Shaping a nanobody against a bacterial DUF488 domain-containing protein

A binder that covers a nonpolar patch also takes water away from the polar groups around it, and must offer them something in return. This site on a bacterial DUF488 domain-containing protein poses that problem, with leucine, isoleucine and tryptophan lying among charged side chains and glycine-rich backbone. Every structure and outcome here is computed by a model, and none has been measured.

Target: MSREARIRVARIYDDVEPDDGQRVLVDRIWPRGIRKDDPRVGIWCKGVAPSTELRQWYHHQPERFDEFAARYEAELSGSAALAELHTLAQGGVVTLVTATREVAGSHVAVLANLLKAR

Starting nanobody: QVQLVESGGGVVQPGRSLRLSCAASGFTSDIVQMGWYRQAPGKQRELVASILIKNGTINYADSVKGRFTISRDNSKNTMYLQMNSLKPEDTAVYYCATHINRDYNLRLYWGQGTQVTVSS

In silico complex, binder last:
Amino acid sequence: MSREARIRVARIYDDVEPDDGQRVLVDRIWPRGIRKDDPRVGIWCKGVAPSTELRQWYHHQPERFDEFAARYEAELSGSAALAELHTLAQGGVVTLVTATREVAGSHVAVLANLLKAR
Amino acid sequence: QVQLVESGGGVVQPGRSLRLSCAASGFTSDIVQMGWYRQAPGKQRELVASILIKNGTINYADSVKGRFTISRDNSKNTMYLQMNSLKPEDTAVYYCATHINRDYNLRLYWGQGTQVTVSS
Repeated sequence: MSREARIRVARIYDDVEPDDGQRVLVDRIWPRGIRKDDPRVGIWCKGVAPSTELRQWYHHQPERFDEFAARYEAELSGSAALAELHTLAQGGVVTLVTATREVAGSHVAVLANLLKAR
Repeated sequence: QVQLVESGGGVVQPGRSLRLSCAASGFTSDIVQMGWYRQAPGKQRELVASILIKNGTINYADSVKGRFTISRDNSKNTMYLQMNSLKPEDTAVYYCATHINRDYNLRLYWGQGTQVTVSS
């Protein structure tokens, strides 16, 4: 794979970019105000989203992010859903899409780092 | 479920060409990406080439750029790999693979593989 930037991140509410490749919604809960046929979604792979328990514990509290990331990575250890997403990203650009307002403090930041690390 | 059938493998001398085919049947309207992978003895399976179905974007492994060409019949679920200027290093079992998105899950399906052997 000759290009380093195979993984992109976007909010569902932002415009689609031509270079997004395959967009993949990675939230467990369908985003508010988005119709099922909305082209911004791409495909929905909710199997890589954090568990409900971990999401509720985190409650977007920035001071907990390091522990959230460690626990989320532990949930993803051996995950078939993550492995299939990783293989998809070998074939081209993948844009991880989320409804979360604070992308840098969200599960998508953790996923992007995992997928970039190979 | 989807069925993938590869064909076109064989034994050829270095510098020669082969053309592989992969016919897909089943949940073909849900295909997201199609690709060719290969596995040489004692090595891990590696991507050779892929096509994103949505827009036709193609990606190649560096080791095959300029020698291999992936293509797809737009009216069919058949993918091809034209392999020119073959080298002994290309010897491997070649697998067709597809990513299918159904029921909000991404699944990767594999064919059984076709052997390509490049030797003098």

Numbering is sequential along each chain and follows no antibody scheme. The site comprises a target helix carrying E84, T87, L88 and G91, the loop after it, a stretch from I43 to G47, and nearby G21 and Q22. All substitutions are in the binder, and each design is made from and compared with the incumbent, the best design so far.

Design 1. Do S50I and Y104F undermine what the starting nanobody already does well?

Prediction: Yes, severely. Originally, S50 in CDR2 hydrogen bonds to the backbone of target G91, and Y104 in CDR3 rests against target W44. The variant cannot be placed reliably, so its contacts are unknown. Isoleucine cannot make serine's side-chain bond, a plausible cause, but neither substitution is tested alone.

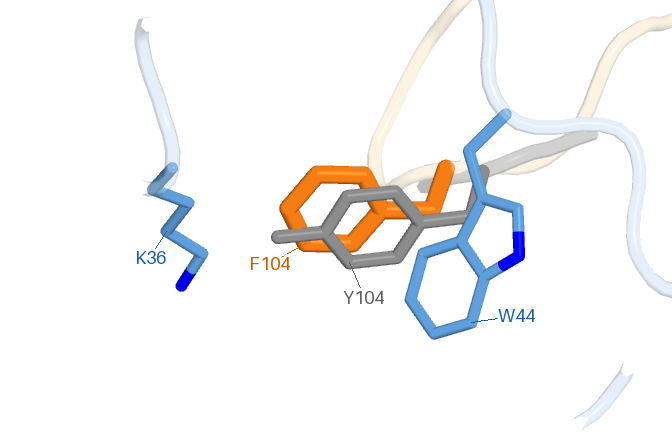
Y104F is shown near target K36 and W44, with the old side chain gray, the new one orange and target residues blue. In every panel, a dashed line is a polar contact in that particular model; the discussion ignores those that don't recur across predictions.

Design 2. Would you expect H99S with N101V to make a better or a worse binder?

Prediction: A worse binder. H99 in CDR3 lies against target T87 and L88 and hydrogen bonds to the backbone of E84 and L88, whereas the small serine only grazes L88. Valine at 101 preserves the contact with target I43, so the loss probably comes from uncovering the helix.

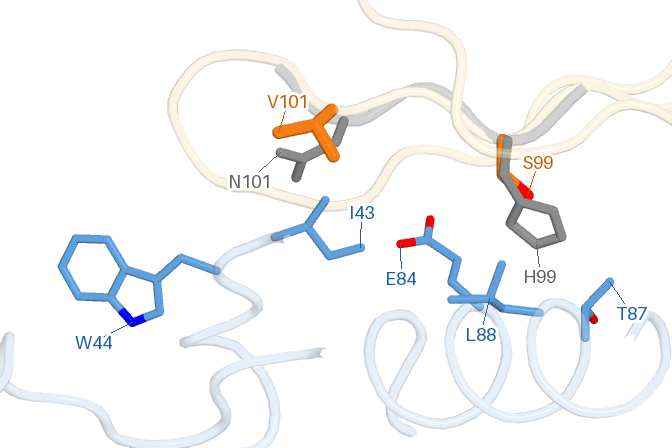
H99S and N101V are shown with target I43, W44, E84, T87 and L88.

Design 3. Where does N101Q with R107K belong: stronger binder, weaker binder or no change?

Prediction: No appreciable change. Either amide at CDR3 position 101 meets target I43, and either positive side chain at 107 only brushes target E84. Both chemistry and contacts are conserved, and the incumbent stays.

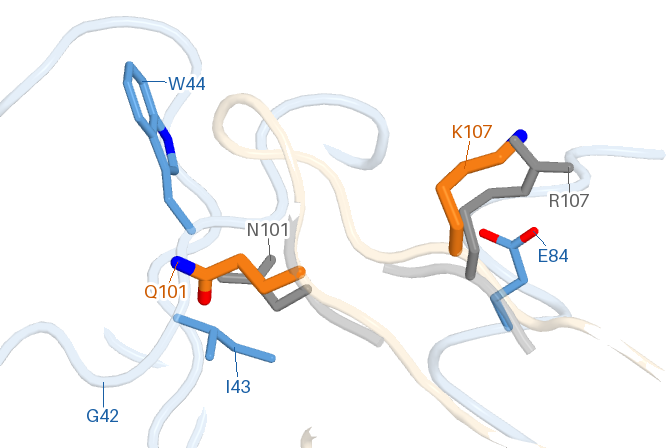
N101Q and R107K appear beside target G42, I43, W44 and E84.

Design 4. Is binding gained or reduced with N101Q alone?

Prediction: Neither; it is about the same. Glutamine leans on target I43 as asparagine does, suggesting room for an extra methylene but no reward for it. The starting nanobody remains the incumbent.

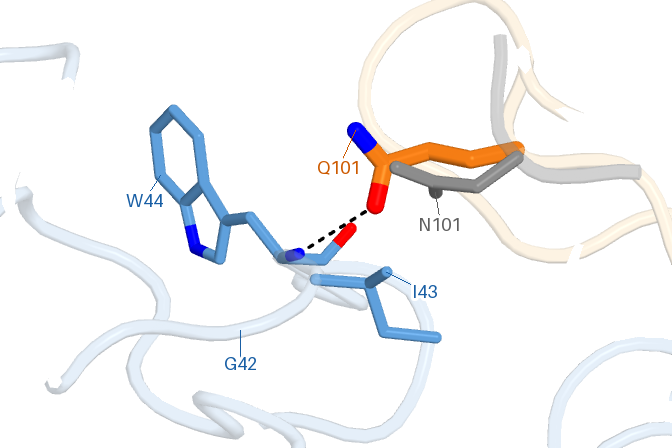
N101Q is shown with target G42, I43 and W44.

Design 5. Does the variant with L52R and L108V hold the target more tightly?

Prediction: Seemingly yes. L52 in CDR2 rests on target G21 and Q22, while arginine instead lies against G92 and hydrogen bonds to the backbone of L88, G92 and V93. Carbonyls at a helix end often lack partners, which suits arginine's hydrogen bond donors.

In CDR3, position 108 shifts from target T87 to E84. The binder's framework also engages, with Y37 bonding to the backbone of target T87 and L47 meeting target Q90 and G91. Arginine looks the likelier contributor, though it is not tested alone. Both substitutions are carried forward.

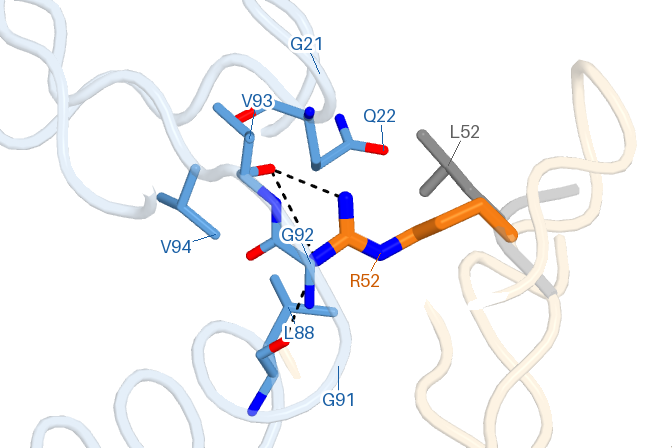
L52R is shown among target G21, Q22, L88, G92 and V93.

Design 6. Does V32Y undermine what the incumbent does well?

Prediction: Yes, severely. V32 in CDR1 sits against target Q22, and tyrosine reaches to I43 instead. Binder Q33 gains a bond to the backbone of target L88, and binder L106 meets target C45. However, binder L47 leaves target G91, and binder H99 loses its bond to target T87. The large ring may be pushing the interface out of alignment.

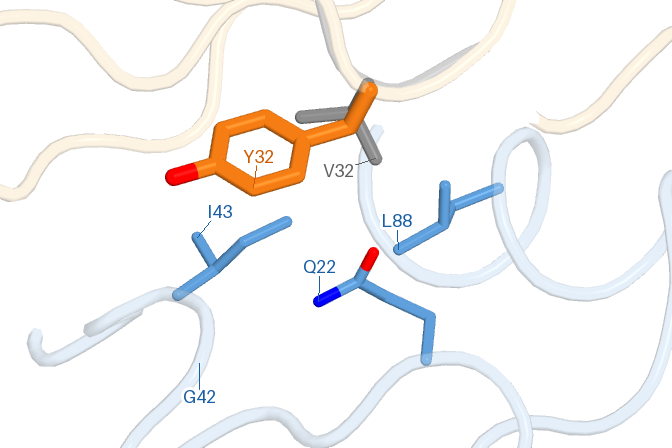
V32Y appears with target Q22, G42, I43 and L88.

Design 7. Do H99I and Y104D make this a better or a worse binder?

Prediction: A better binder. Isoleucine gives up histidine's hydrogen bonds but still covers target T87 and L88, which serine fails to do in design 2. Filling this space may therefore matter more than bonding. Aspartate at 104 keeps the contact with target W44 and adds a salt bridge and a backbone-to-backbone bond with K46.

Binder N105 gains a bond to the backbone of target G47, and binder L106 and V108 meet target C45 and T87 respectively, while binder N59 loses its bond to the backbone of target Q90. The credit cannot be divided, and both substitutions join the incumbent.

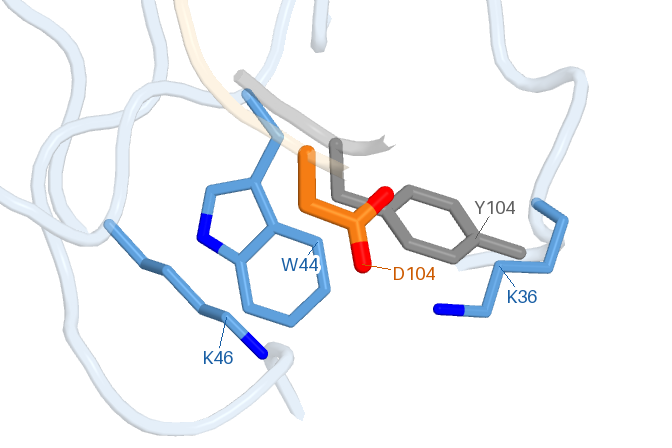
Y104D is shown beside target K36, W44 and K46.

Design 8. Which bin fits R107K: stronger binder, weaker binder or no change?

Prediction: Essentially no change. Lysine, like arginine, only skims target E84 in this arrangement, so little seems to be at stake. R107 stays.

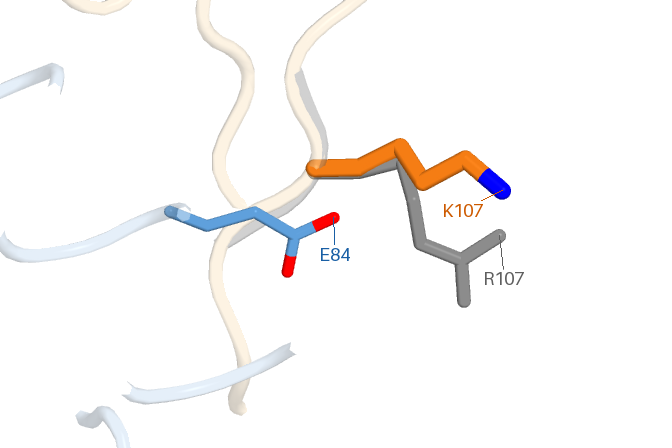
R107K is shown next to target E84.

Design 9. Is binding gained or reduced with S50I and N59Q?

Prediction: Greatly reduced. In CDR2, S50 and N59 both hydrogen bond to the backbone of target G91. The variant docks differently, with isoleucine grazing target Q22 and glutamine bonding to the backbone of target G21. Both designs containing S50I fare badly, suggesting that a close approach to G91 needs a small polar residue, though each includes another substitution.

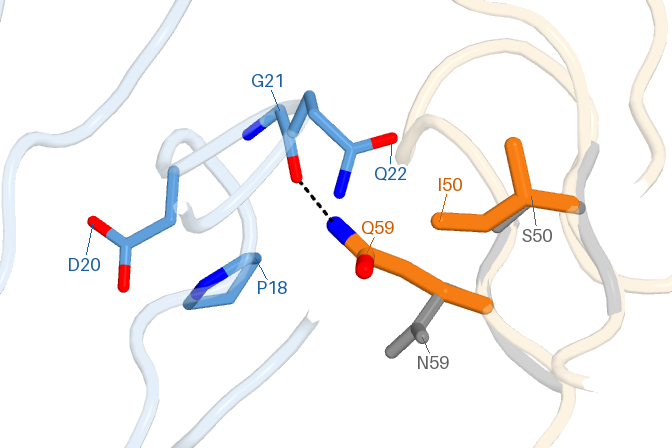
S50I and N59Q appear near target P18, D20, G21 and Q22, with the old binder laid onto the new pose.

Design 10. Does the D104E variant hold the target more tightly?

Prediction: Seemingly not; its grip stays similar. Glutamate reproduces aspartate's packing against target W44 and K46, along with the backbone bond and salt bridge to K46. The flexible lysine can presumably meet either acid. D104 stays.

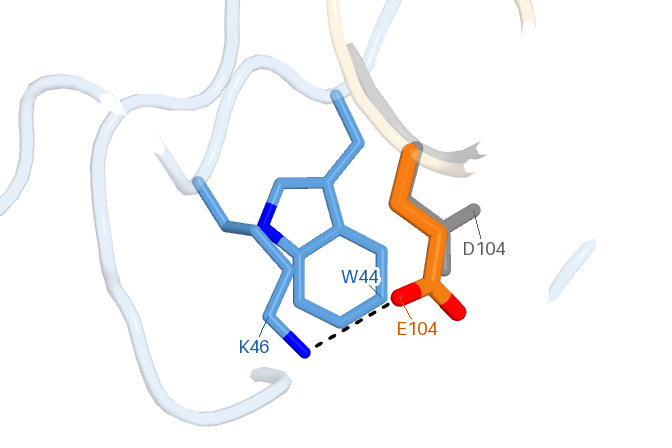
D104E is shown with target W44 and K46.

Design 11. Does L106V undermine the incumbent's strengths?

Prediction: No, it builds on them. Leucine at this CDR3 position touches target I43, C45, E84, L85 and L88, and valine keeps only C45, E84 and L85. Yet binder R107 now forms a salt bridge with target E84, and the backbone of binder V108 bonds to that same glutamate. A shorter side chain apparently lets the loop settle so that its neighbors engage. L106V is carried forward.

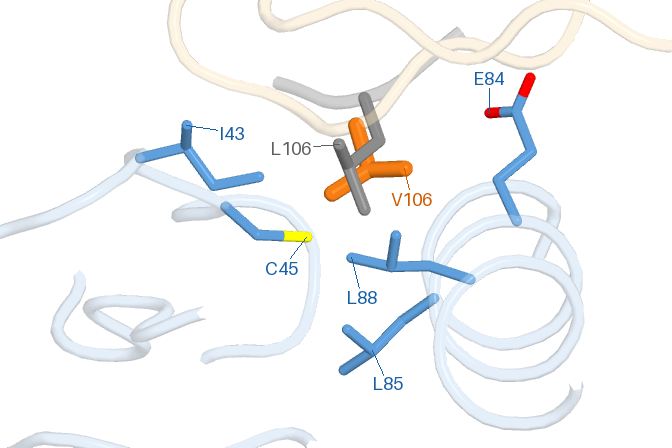
L106V is shown among target I43, C45, E84, L85 and L88.

Design 12. Would you judge the binder better or worse with D104Y and N105L?

Prediction: Neither; it stays comparable. Tyrosine loses the salt bridge but still lies against target W44 and K46, and its backbone bonds to both K46 and G47. Leucine gives up N105's bonds to the backbone of target W44 and G47 for glancing contacts. The new backbone bond may offset these losses, and the salt bridge appears dispensable here. Neither substitution is kept.

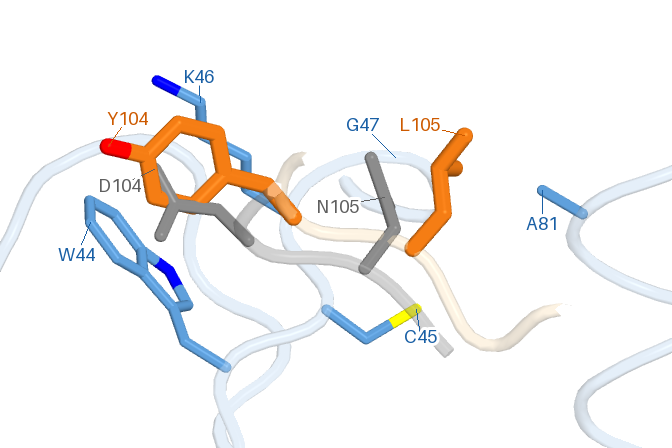
D104Y and N105L appear with target W44, C45, K46, G47 and A81.

Design 13. How would you sort N59D with V108T: stronger binder, weaker binder or no change?

Prediction: Weaker binder. Position 59 touches target G91 either way. Threonine at 108 keeps the backbone bond to target E84 and adds a side-chain bond, but loses valine's packing against E84 and T87. Either that loss or the cost of bringing a charge against G91 could be responsible.

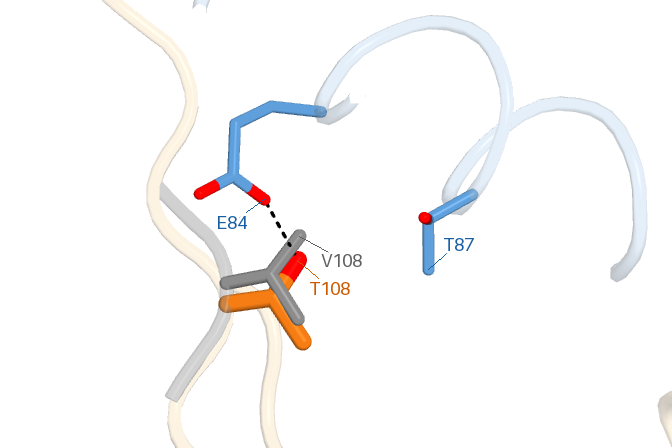
V108T is shown beside target E84 and T87.

Design 14. Is binding gained or reduced with R52N and N101Q?

Prediction: Greatly reduced. Asparagine at 52 bonds to target Q22, abandoning arginine's bonds to the backbone of L88, G92 and V93. Glutamine at 101 still meets target I43 but lacks the bond N101 now makes to the W44 backbone, and binder V106 slips off target E84. Design 4 points to the missing arginine as the main cause, although N101Q is neutral there in an earlier setting.

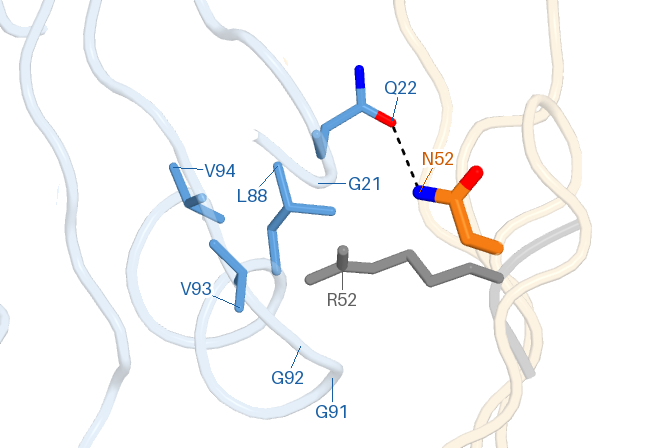
R52N is shown among target Q22, L88, G92 and V93.

Design 15. Does the variant with D104Q and V106L hold on more tightly?

Prediction: Seemingly not; its grip loosens. Glutamine turns the salt bridge with target K46 into a hydrogen bond. Leucine regains target I43 and L88, but the backbone of binder V108 loses its bond to target E84. This mirrors design 11, so leucine is the likelier cause, despite touching more of the target.

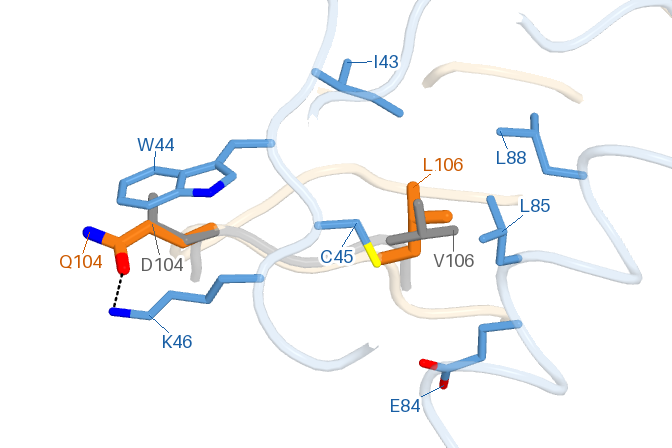
D104Q and V106L appear with target I43, W44, K46, E84 and L88.

Design 16. Do N59D and N105I undermine what the incumbent does well?

Prediction: Yes, severely. Aspartate stays against target G91 and even gains salt bridges with R3 and R6. Isoleucine, however, loses N105's bonds to the backbone of target W44 and G47, and binder V106 parts from target E84. Leucine at 105 is tolerated in design 12, so those lost bonds are an incomplete explanation. Isoleucine's branching near the backbone may distort the loop, or N59D, also present in design 13, may itself be costly.

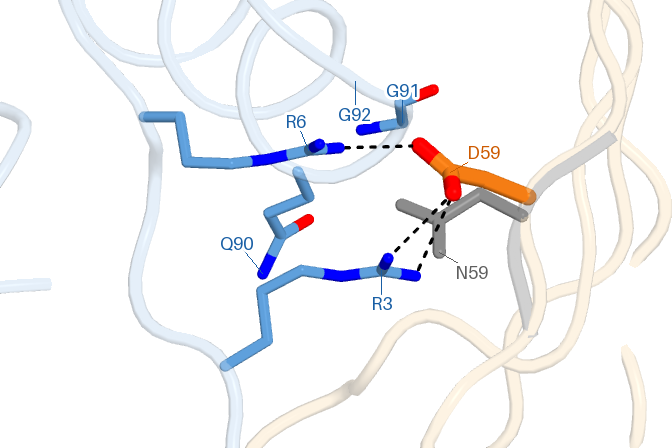
N59D is shown with target R3, R6, Q90, G91 and G92.

The best overall is design 11, which carries L52R, H99I, Y104D, L106V and L108V. It is predicted to bind far better than the starting nanobody, and its interface is modelled with confidence.

Final nanobody: QVQLVESGGGVVQPGRSLRLSCAASGFTSDIVQMGWYRQAPGKQRELVASIRIKNGTINYADSVKGRFTISRDNSKNTMYLQMNSLKPEDTAVYYCATIINRDDNVRVYWGQGTQVTVSS

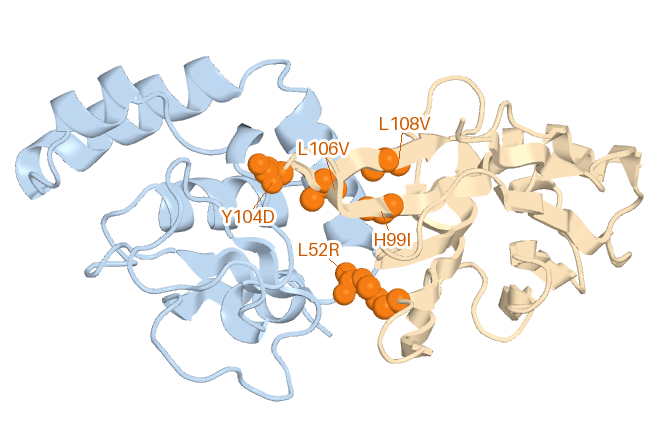
The whole final complex shows the target in pale blue, the binder in pale orange and the side chains that differ from the start as orange spheres.

At the end of the target helix, the predictions favor hydrogen bond donors that reach backbone: a long arginine at binder position 52 and a small serine at 50, supported by framework Y37 and L47. Along the helix they favor nonpolar cover, with isoleucine at 99 over target T87 and L88 and valine at 108. The clearest single gain is a compact valine at 106, with which binder R107 and the V108 backbone engage target E84.

Along target W44 to G47, the predictions favor backbone hydrogen bonds from binder N101, position 104 and N105. Either acid at 104 suits target K46, though tyrosine paired with leucine at 105 does comparably well. They argue against tyrosine at 32 and leucine at 106 and, less certainly because the substitutions come in pairs, against isoleucine at 50 or 105, short side chains at 52 or 99, aspartate at 59 and threonine at 108. An added contact appears to help only when the neighboring residues keep their fit.